Mutations in a nanobody against a 2Fe-2S cluster-binding protein

A loop methionine, lying just before a pair of closely spaced cysteines, marked the site on the target, a 2Fe-2S iron-sulfur cluster-binding protein from Actinomycetes. All structures and binding effects described here came from computation, not measurement.

Target sequence: MGFGEVADGGFEVVLARSAHTVTVTPGESILDALEARGVDAPWMCRSGICGTCETAVIEGDPDHRDNVLSDAERAAGRSIMLCVSRSLSGRLVLDL

Starting nanobody, numbered sequentially along the chain: QVQLQESGGGSVQAGGSLKLSCAASGRTSGIHVIGWFRQAPGQDREFVATIKSSGKTHYADSVKGRFTISRDNAKNTGYLQMNSLKPEDTAVYYCAANVRRGGSRYGGSQYWGQGTQVTVSS

In silico complex, binder last:
């Protein structure tokens, strides 16, 4: 198995309101992982351009891949686009 | 169930203005986002603008500075003011809404209107 525990783009998402934890694999978005667990999250475009999936970040460092947030908002790290963005930290805590 | 009804479409000359409305009815509590998308014949549906219940907005680059999205939360109605219209803005404009339900159901809780035609002639 070599280096299976090395950081490979996967991470955990903690849903603060329900205390559930969801693992997001490299091949799926946060939104995909939430839907697979039955979590109702908002979306329209799924391409990071409309802002519908924006979700508050309580803890962690987002890896922003959207075309919605301003530079200041991205630097602040207080929200994330579930459909395209990922995490620089191993774990994000979202206001879900 | 949420139903969306667009109005305000029509024909104008280039440089003109139109204001679209999107009235939401039914179980309208929890509407988080109202958005506008558009589709020209033979093209994919294109994002135009969104507005959240907080008032936060986002626009496609092609309409920024010319279009203004707004909403009246008390009336559950969204609006799209379109100024300085160009022939390339010709499309069917669709209203969309997303409803926040707190994680009790699968998938997005999005609703779409039937569309309203906007035609801009040169």
């Amino acid at each position: 198995m070599g280096f299976g525990e090395v950081a490979d783009g996967g991470f955990e998402v903690v849903l603060a309101r329900s205390a559930h934890t969801v693992t997001v694999t490299p091949g799926e978005s946060i939104l995909d992982a939430l839907e697979a667990r039955g979590v109702d999250a908002p979306w329209m475009c799924r391409s990071g351009i409309c802002g519908t999936c924006e979700t508050a970040v309580i803890e962690g460092d987002p890896d922003h891949r959207d075309n919605v947030l301003s530079d200041a908002e991205r630097a602040a790290g207080r929200s994330i686009m579930l459909c395209v963005s990922r995490s620089l930290s191993g774990r994000l805590v979202l206001d879900l | 169930q949420v139903q969306l009804q667009e109005s305000g479409g029509g024909s104008v000359q280039a440089g003109g203005s139109l204001k679209l409305s999107c009235a939401a009815s039914g179980r309208t509590s929890g509407i988080h986002v109202i958005g506008w998308f558009r589709q020209a014949p033979g093209q994919d549906r294109e994002f135009v603008a969104t507005i959240k219940s907080s008032g936060k907005t986002h626009y496609a680059d092609s309409v920024k500075g010319r279009f203004t999205i707004s909403r009246d939360n008390a009336k559950n109605t969204g609006y799209l003011q379109m100024n300085s219209l160009k022939p390339e803005d010709t499309a069917v404009y669709y209203c969309a809404a997303n409803v926040r339900r707190g994680g009790s159901r699968y998938g997005g809780s999005q609703y779409w209107g039937q569309g309203t035609q906007v035609t801009v002639s040169s």

That methionine, target M44, initially lay against binder V33, F37 and A96. Binder F47 covered target I49 and C50, while binder K52 and K56 met the acidic target residue E54.

Trial 1 made H58N in CDR2, where the histidine rested against target C50 and V68. With this mutation, the binder was predicted to bind more avidly. The asparagine kept the C50 contact and added a hydrogen bond to its backbone, suggesting that a short amide suited this loop. H58N was carried forward.

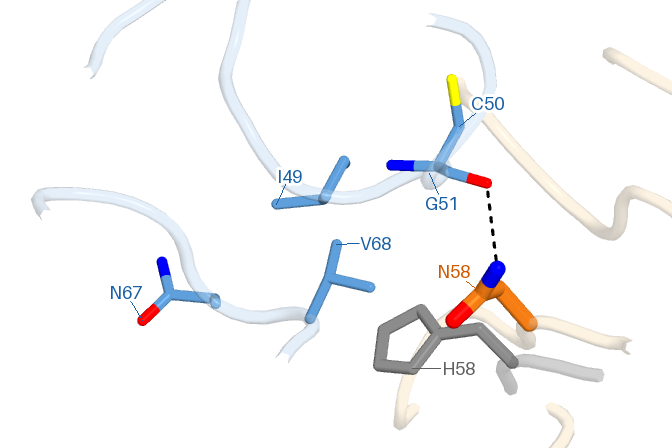
H58N near target C50 and V68, with the old side chain in gray, the new one in orange and target residues in blue. Only one of the repeated predictions is pictured each time, with dashes for its possible hydrogen bonds; a bond that most other predictions lack is treated as absent in the text.

Trial 2 combined G108S and Q110N in CDR3. The glycine had no lasting contact, while the glutamine lay against target W43 and hydrogen-bonded to its backbone. The computed reading was a probable gain in affinity. N110 retained that bond, and S108 formed a backbone-to-backbone hydrogen bond with target D40. Serine may have steadied the loop, but neither mutation was tested alone. Both were kept.

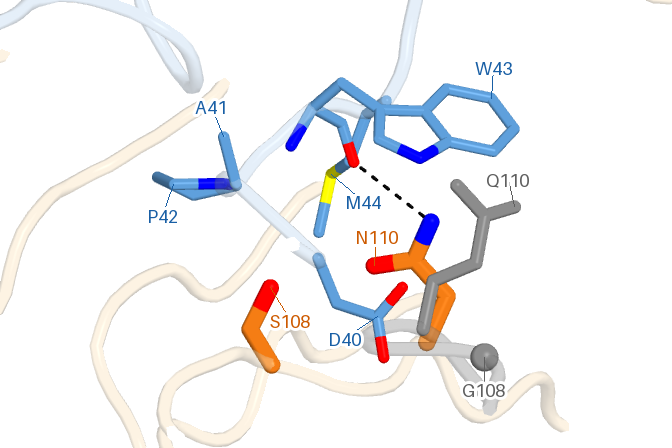
G108S and Q110N beside target residues D40 to M44.

Trial 3 paired T50R in CDR2 with R101Y in CDR3. The threonine hydrogen-bonded to the backbone of target C50, and the arginine formed a salt bridge with target D40. When both were replaced, predicted binding fell sharply. No reliable bound arrangement emerged. Crowding by the long R50, loss of the salt bridge, or both could have been responsible, and the pair was discarded.

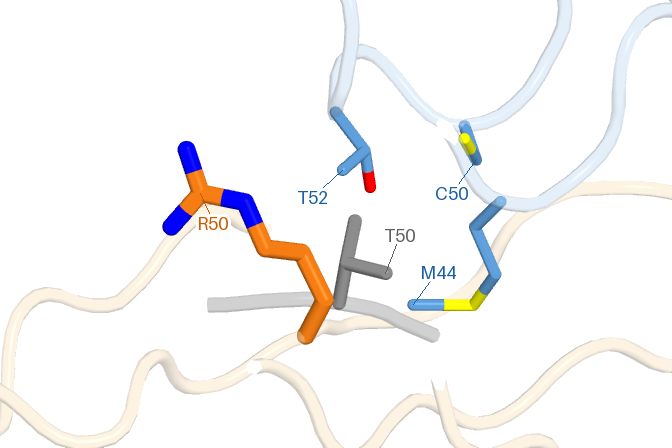
T50R with target M44, C50 and T52.

Trial 4 made V33M in CDR1, replacing a valine that touched target M44 and T52. V33M greatly weakened modelled binding and was dropped. The methionine touched the same residues, and binder K56 gained a salt bridge to target E73. However, binder K52 lost its hydrogen bond to the target G51 backbone, and binder R101 its bridge to target D40. The longer side chain probably shifted the fit.

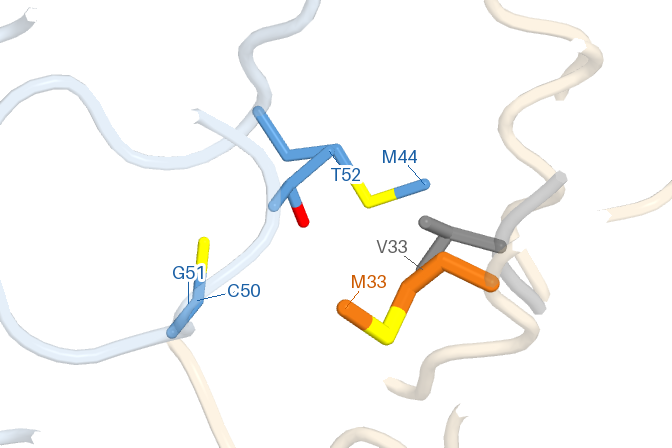
V33M with target M44, C50, G51 and T52.

Trial 5 combined K56H in CDR2 with N98H in CDR3. The lysine formed a salt bridge with target E54, and the asparagine lay against target P42 and T52. This variant was expected to bind far less avidly and was set aside. It could not be placed on the target with confidence. Histidine is shorter than lysine and mostly uncharged, yet bulkier than asparagine, so either mutation might have been at fault.

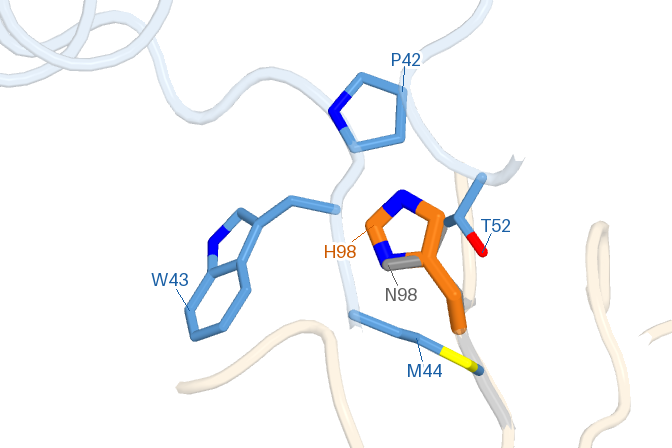
N98H near target P42 and T52, with the variant laid onto the earlier design's pose.

Trial 6 made Y106R in CDR3, where the tyrosine only grazed target D40. The prediction indicated no real difference in affinity. R106 formed a backbone-to-backbone hydrogen bond with D40, and binder S108 gained a bond to the target A41 backbone. These additions brought no evident benefit, and the tyrosine stayed.

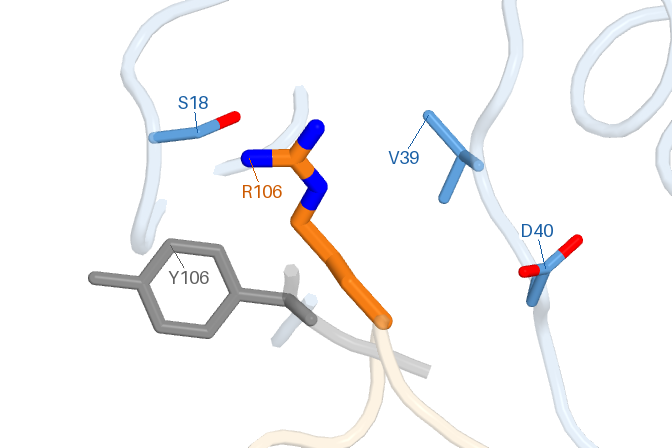
Y106R with target S18, V39 and D40.

Trial 7 made Y106F, removing the hydroxyl from the same tyrosine at the edge of target D40. When this was done, computed binding stayed about level. The phenylalanine also just brushed D40, while binder R101 lost its salt bridge to that residue. Neither hydroxyl nor bridge appeared essential here, and the mutation was not adopted.

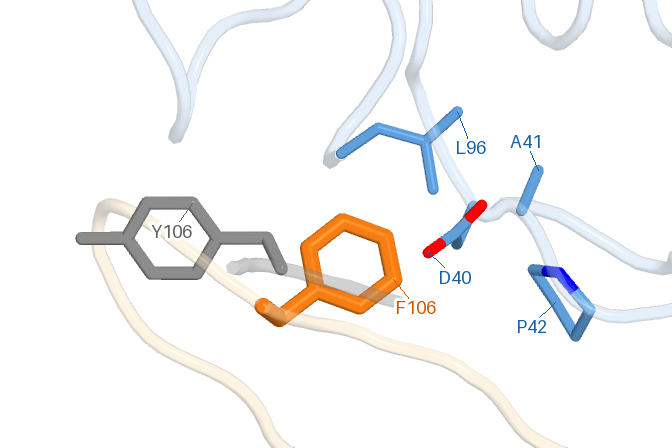
Y106F with target D40, A41, P42 and L96.

Trial 8 made N58G, removing the side chain that touched target C50 and bonded to its backbone. N58G severely weakened predicted binding. Glycine made no persistent contact, and although binder T50 settled against target C50, binder N98 lost touch with target P42. The missing hydrogen bond and a looser CDR2 were plausible causes. Asparagine was retained.

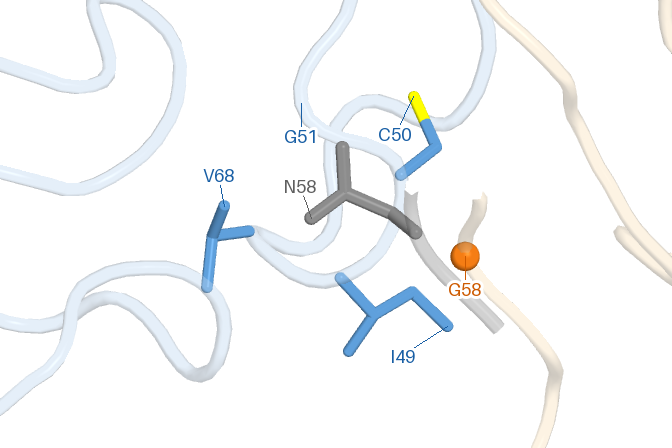
N58G with target I49, C50, G51 and V68.

Trial 9 made N98E, at the CDR3 asparagine that contacted target P42 and T52. With this mutation, the binder was predicted to bind far more avidly. E98 itself touched only T52, but binder R100 now lay against P42 and hydrogen-bonded to the T52 backbone. The glutamate formed no salt bridge with the target and may instead have helped position this arginine. N98E joined the best design so far.

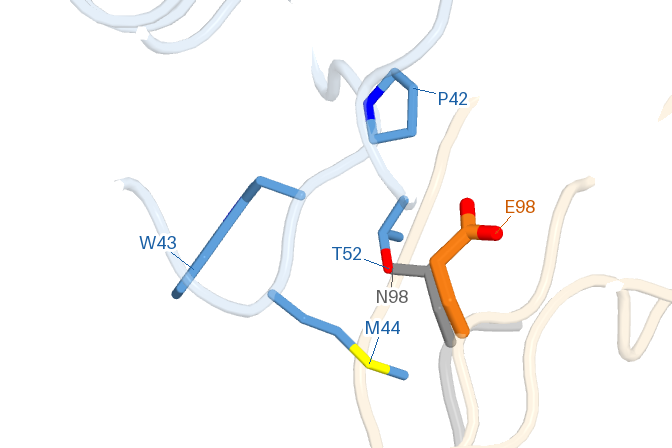
N98E with target P42, W43, M44 and T52.

Trial 10 made R105Y, at a CDR3 arginine with no sustained target contact. The computed reading was essentially unchanged affinity. Tyrosine did not engage the target either, consistent with a position outside the interface, and it was not kept.

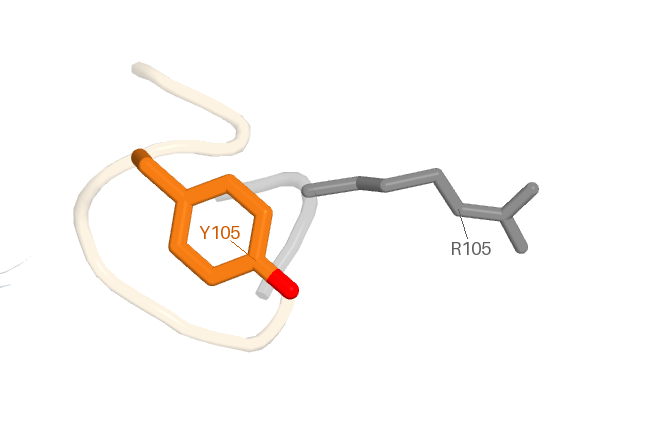
R105Y, with the old binder laid onto the new pose and no target residue close enough to draw.

Trial 11 made N58Y, again replacing the amide bonded to the target C50 backbone. When tyrosine was introduced, modelled binding went down. The ring touched target C50, G51 and V68, and the residue hydrogen-bonded to target E54, but the C50 backbone bond was gone. Histidine and glycine had also lacked that bond, which suggested that it mattered more than broad contact. N58 stayed.

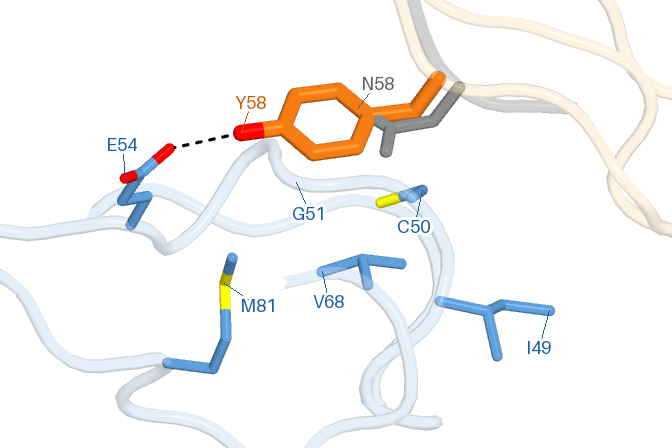
N58Y with target C50, G51, E54 and V68.

Trial 12 combined Y106K and S108R. In the best design so far, Y106 now rested on target R17 and L96, while S108 touched target P42 and shared a backbone hydrogen bond with target D40. The pair markedly weakened predicted binding and was rejected. K106 lost contact, whereas R108 spread across target D40 to W43, bonding to the A41 and W43 backbones in place of D40. Binder R105 moved against target R17 and L96. Repulsion between R105 and R17 and loss of the aromatic contact may both have contributed.

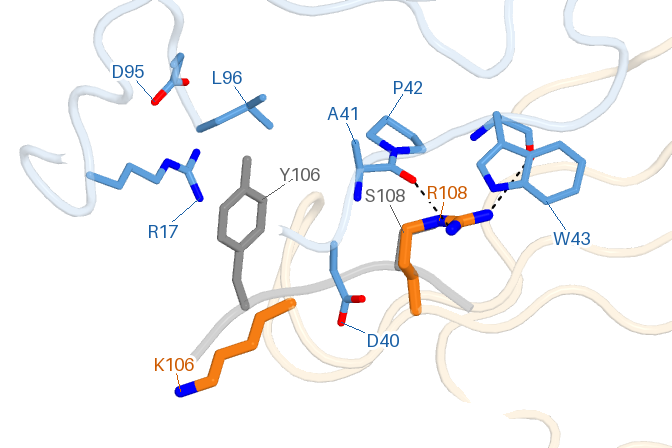
Y106K and S108R with target R17, D40 to W43 and L96.

Trial 13 made N110V, at the asparagine bonded to the target W43 backbone. This variant was expected to bind much less avidly and was not retained. Valine touched target M44, but its side chain cannot form hydrogen bonds. Glutamine and asparagine had both made the W43 bond, so an amide seemed to suit this position.

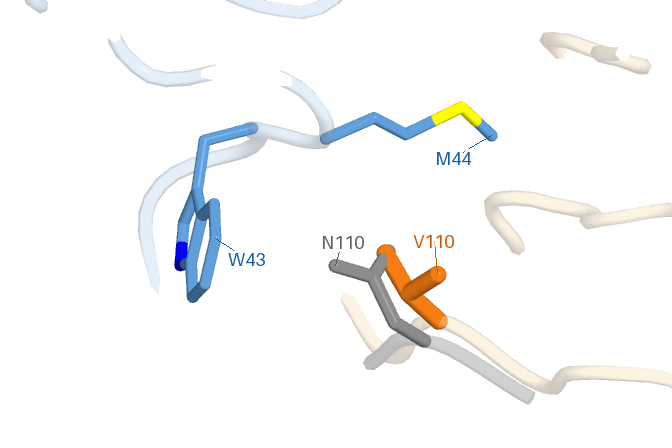
N110V with target W43 and M44.

Trial 14 made G35L in CDR1, where the glycine made only marginal contact with target M44. The prediction was a large loss of affinity, and the glycine was kept. No dependable complex was obtained. Glycine probably left room for M44 that leucine would have filled.

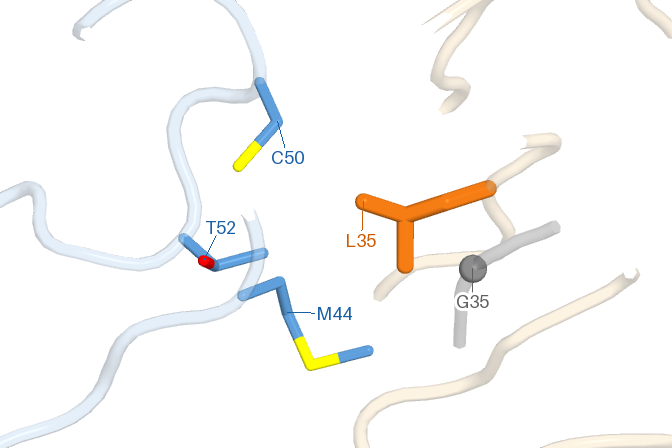
G35L with target M44, C50 and T52.

Trial 15 paired H32Y in CDR1 with K56R. The histidine made no regular target contact, and the lysine formed a salt bridge with target E54. When both were mutated, computed binding dropped steeply. Y32 stayed clear of the target and R56 bridged both E54 and target E73, while binder S108 lost its backbone bond to target D40. These contacts did not readily explain so large a loss. Neither mutation was kept.

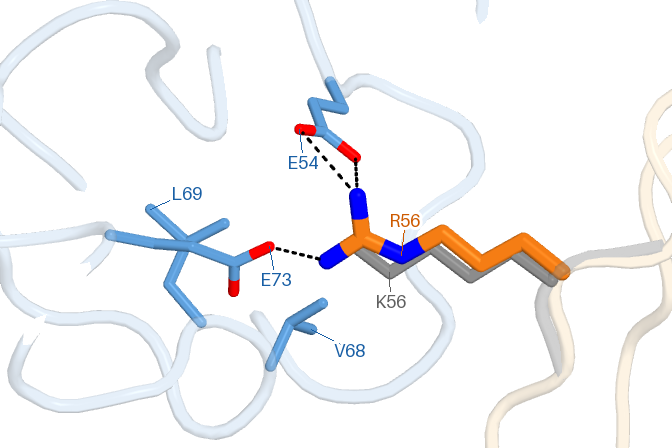
K56R with target E54, V68, L69 and E73.

Trial 16 paired K56R with R101Y. K56 bridged target E54, while R101 by then had no stable target contact. The pair had no appreciable effect on predicted binding and was not adopted. R56 exchanged E54 for a salt bridge to target E73 and a hydrogen bond to the target V68 backbone, and Y101 remained unengaged. This tolerance cast suspicion on H32Y in trial 15 and, less firmly because R101 had changed roles, on T50R in trial 3.

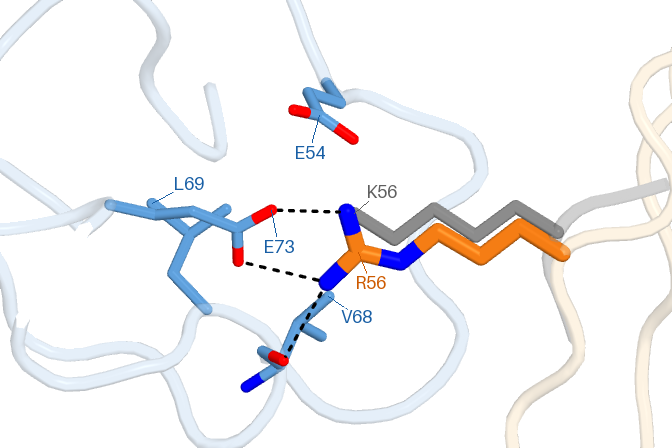
K56R with target E54, V68, L69 and E73.

The best design overall came from trial 9 and carried H58N, N98E, G108S and Q110N. Its interface was modelled with confidence, and it was predicted to bind far better than the start.

Final sequence: QVQLQESGGGSVQAGGSLKLSCAASGRTSGIHVIGWFRQAPGQDREFVATIKSSGKTNYADSVKGRFTISRDNAKNTGYLQMNSLKPEDTAVYYCAAEVRRGGSRYGSSNYWGQGTQVTVSS

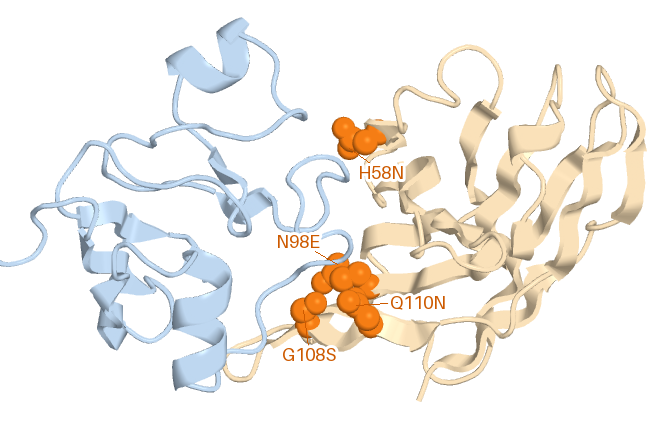
The final complex, with the target in pale blue, the binder in pale orange and side chains that differ from the start as orange spheres.

For this target, the predictions favored a snug nonpolar seat for M44, formed by binder V33, F37 and A96 with G35 left small, and binder F47 over target I49 and C50. Around it they favored hydrogen bonds to the target's loop backbone: binder T50 and N58 to C50, K52 to G51, R100 to T52, S108 to D40 and N110 to W43. Glutamate was preferred at binder position 98, apparently in support of R100, and the best design kept binder K52 and K56 facing target E54. Binder positions 101 and 105 appeared permissive in that design. The predictions argued against added bulk beside target M44, replacing the amides at binder positions 58 and 110, and, more tentatively, bringing positive charge near target R17.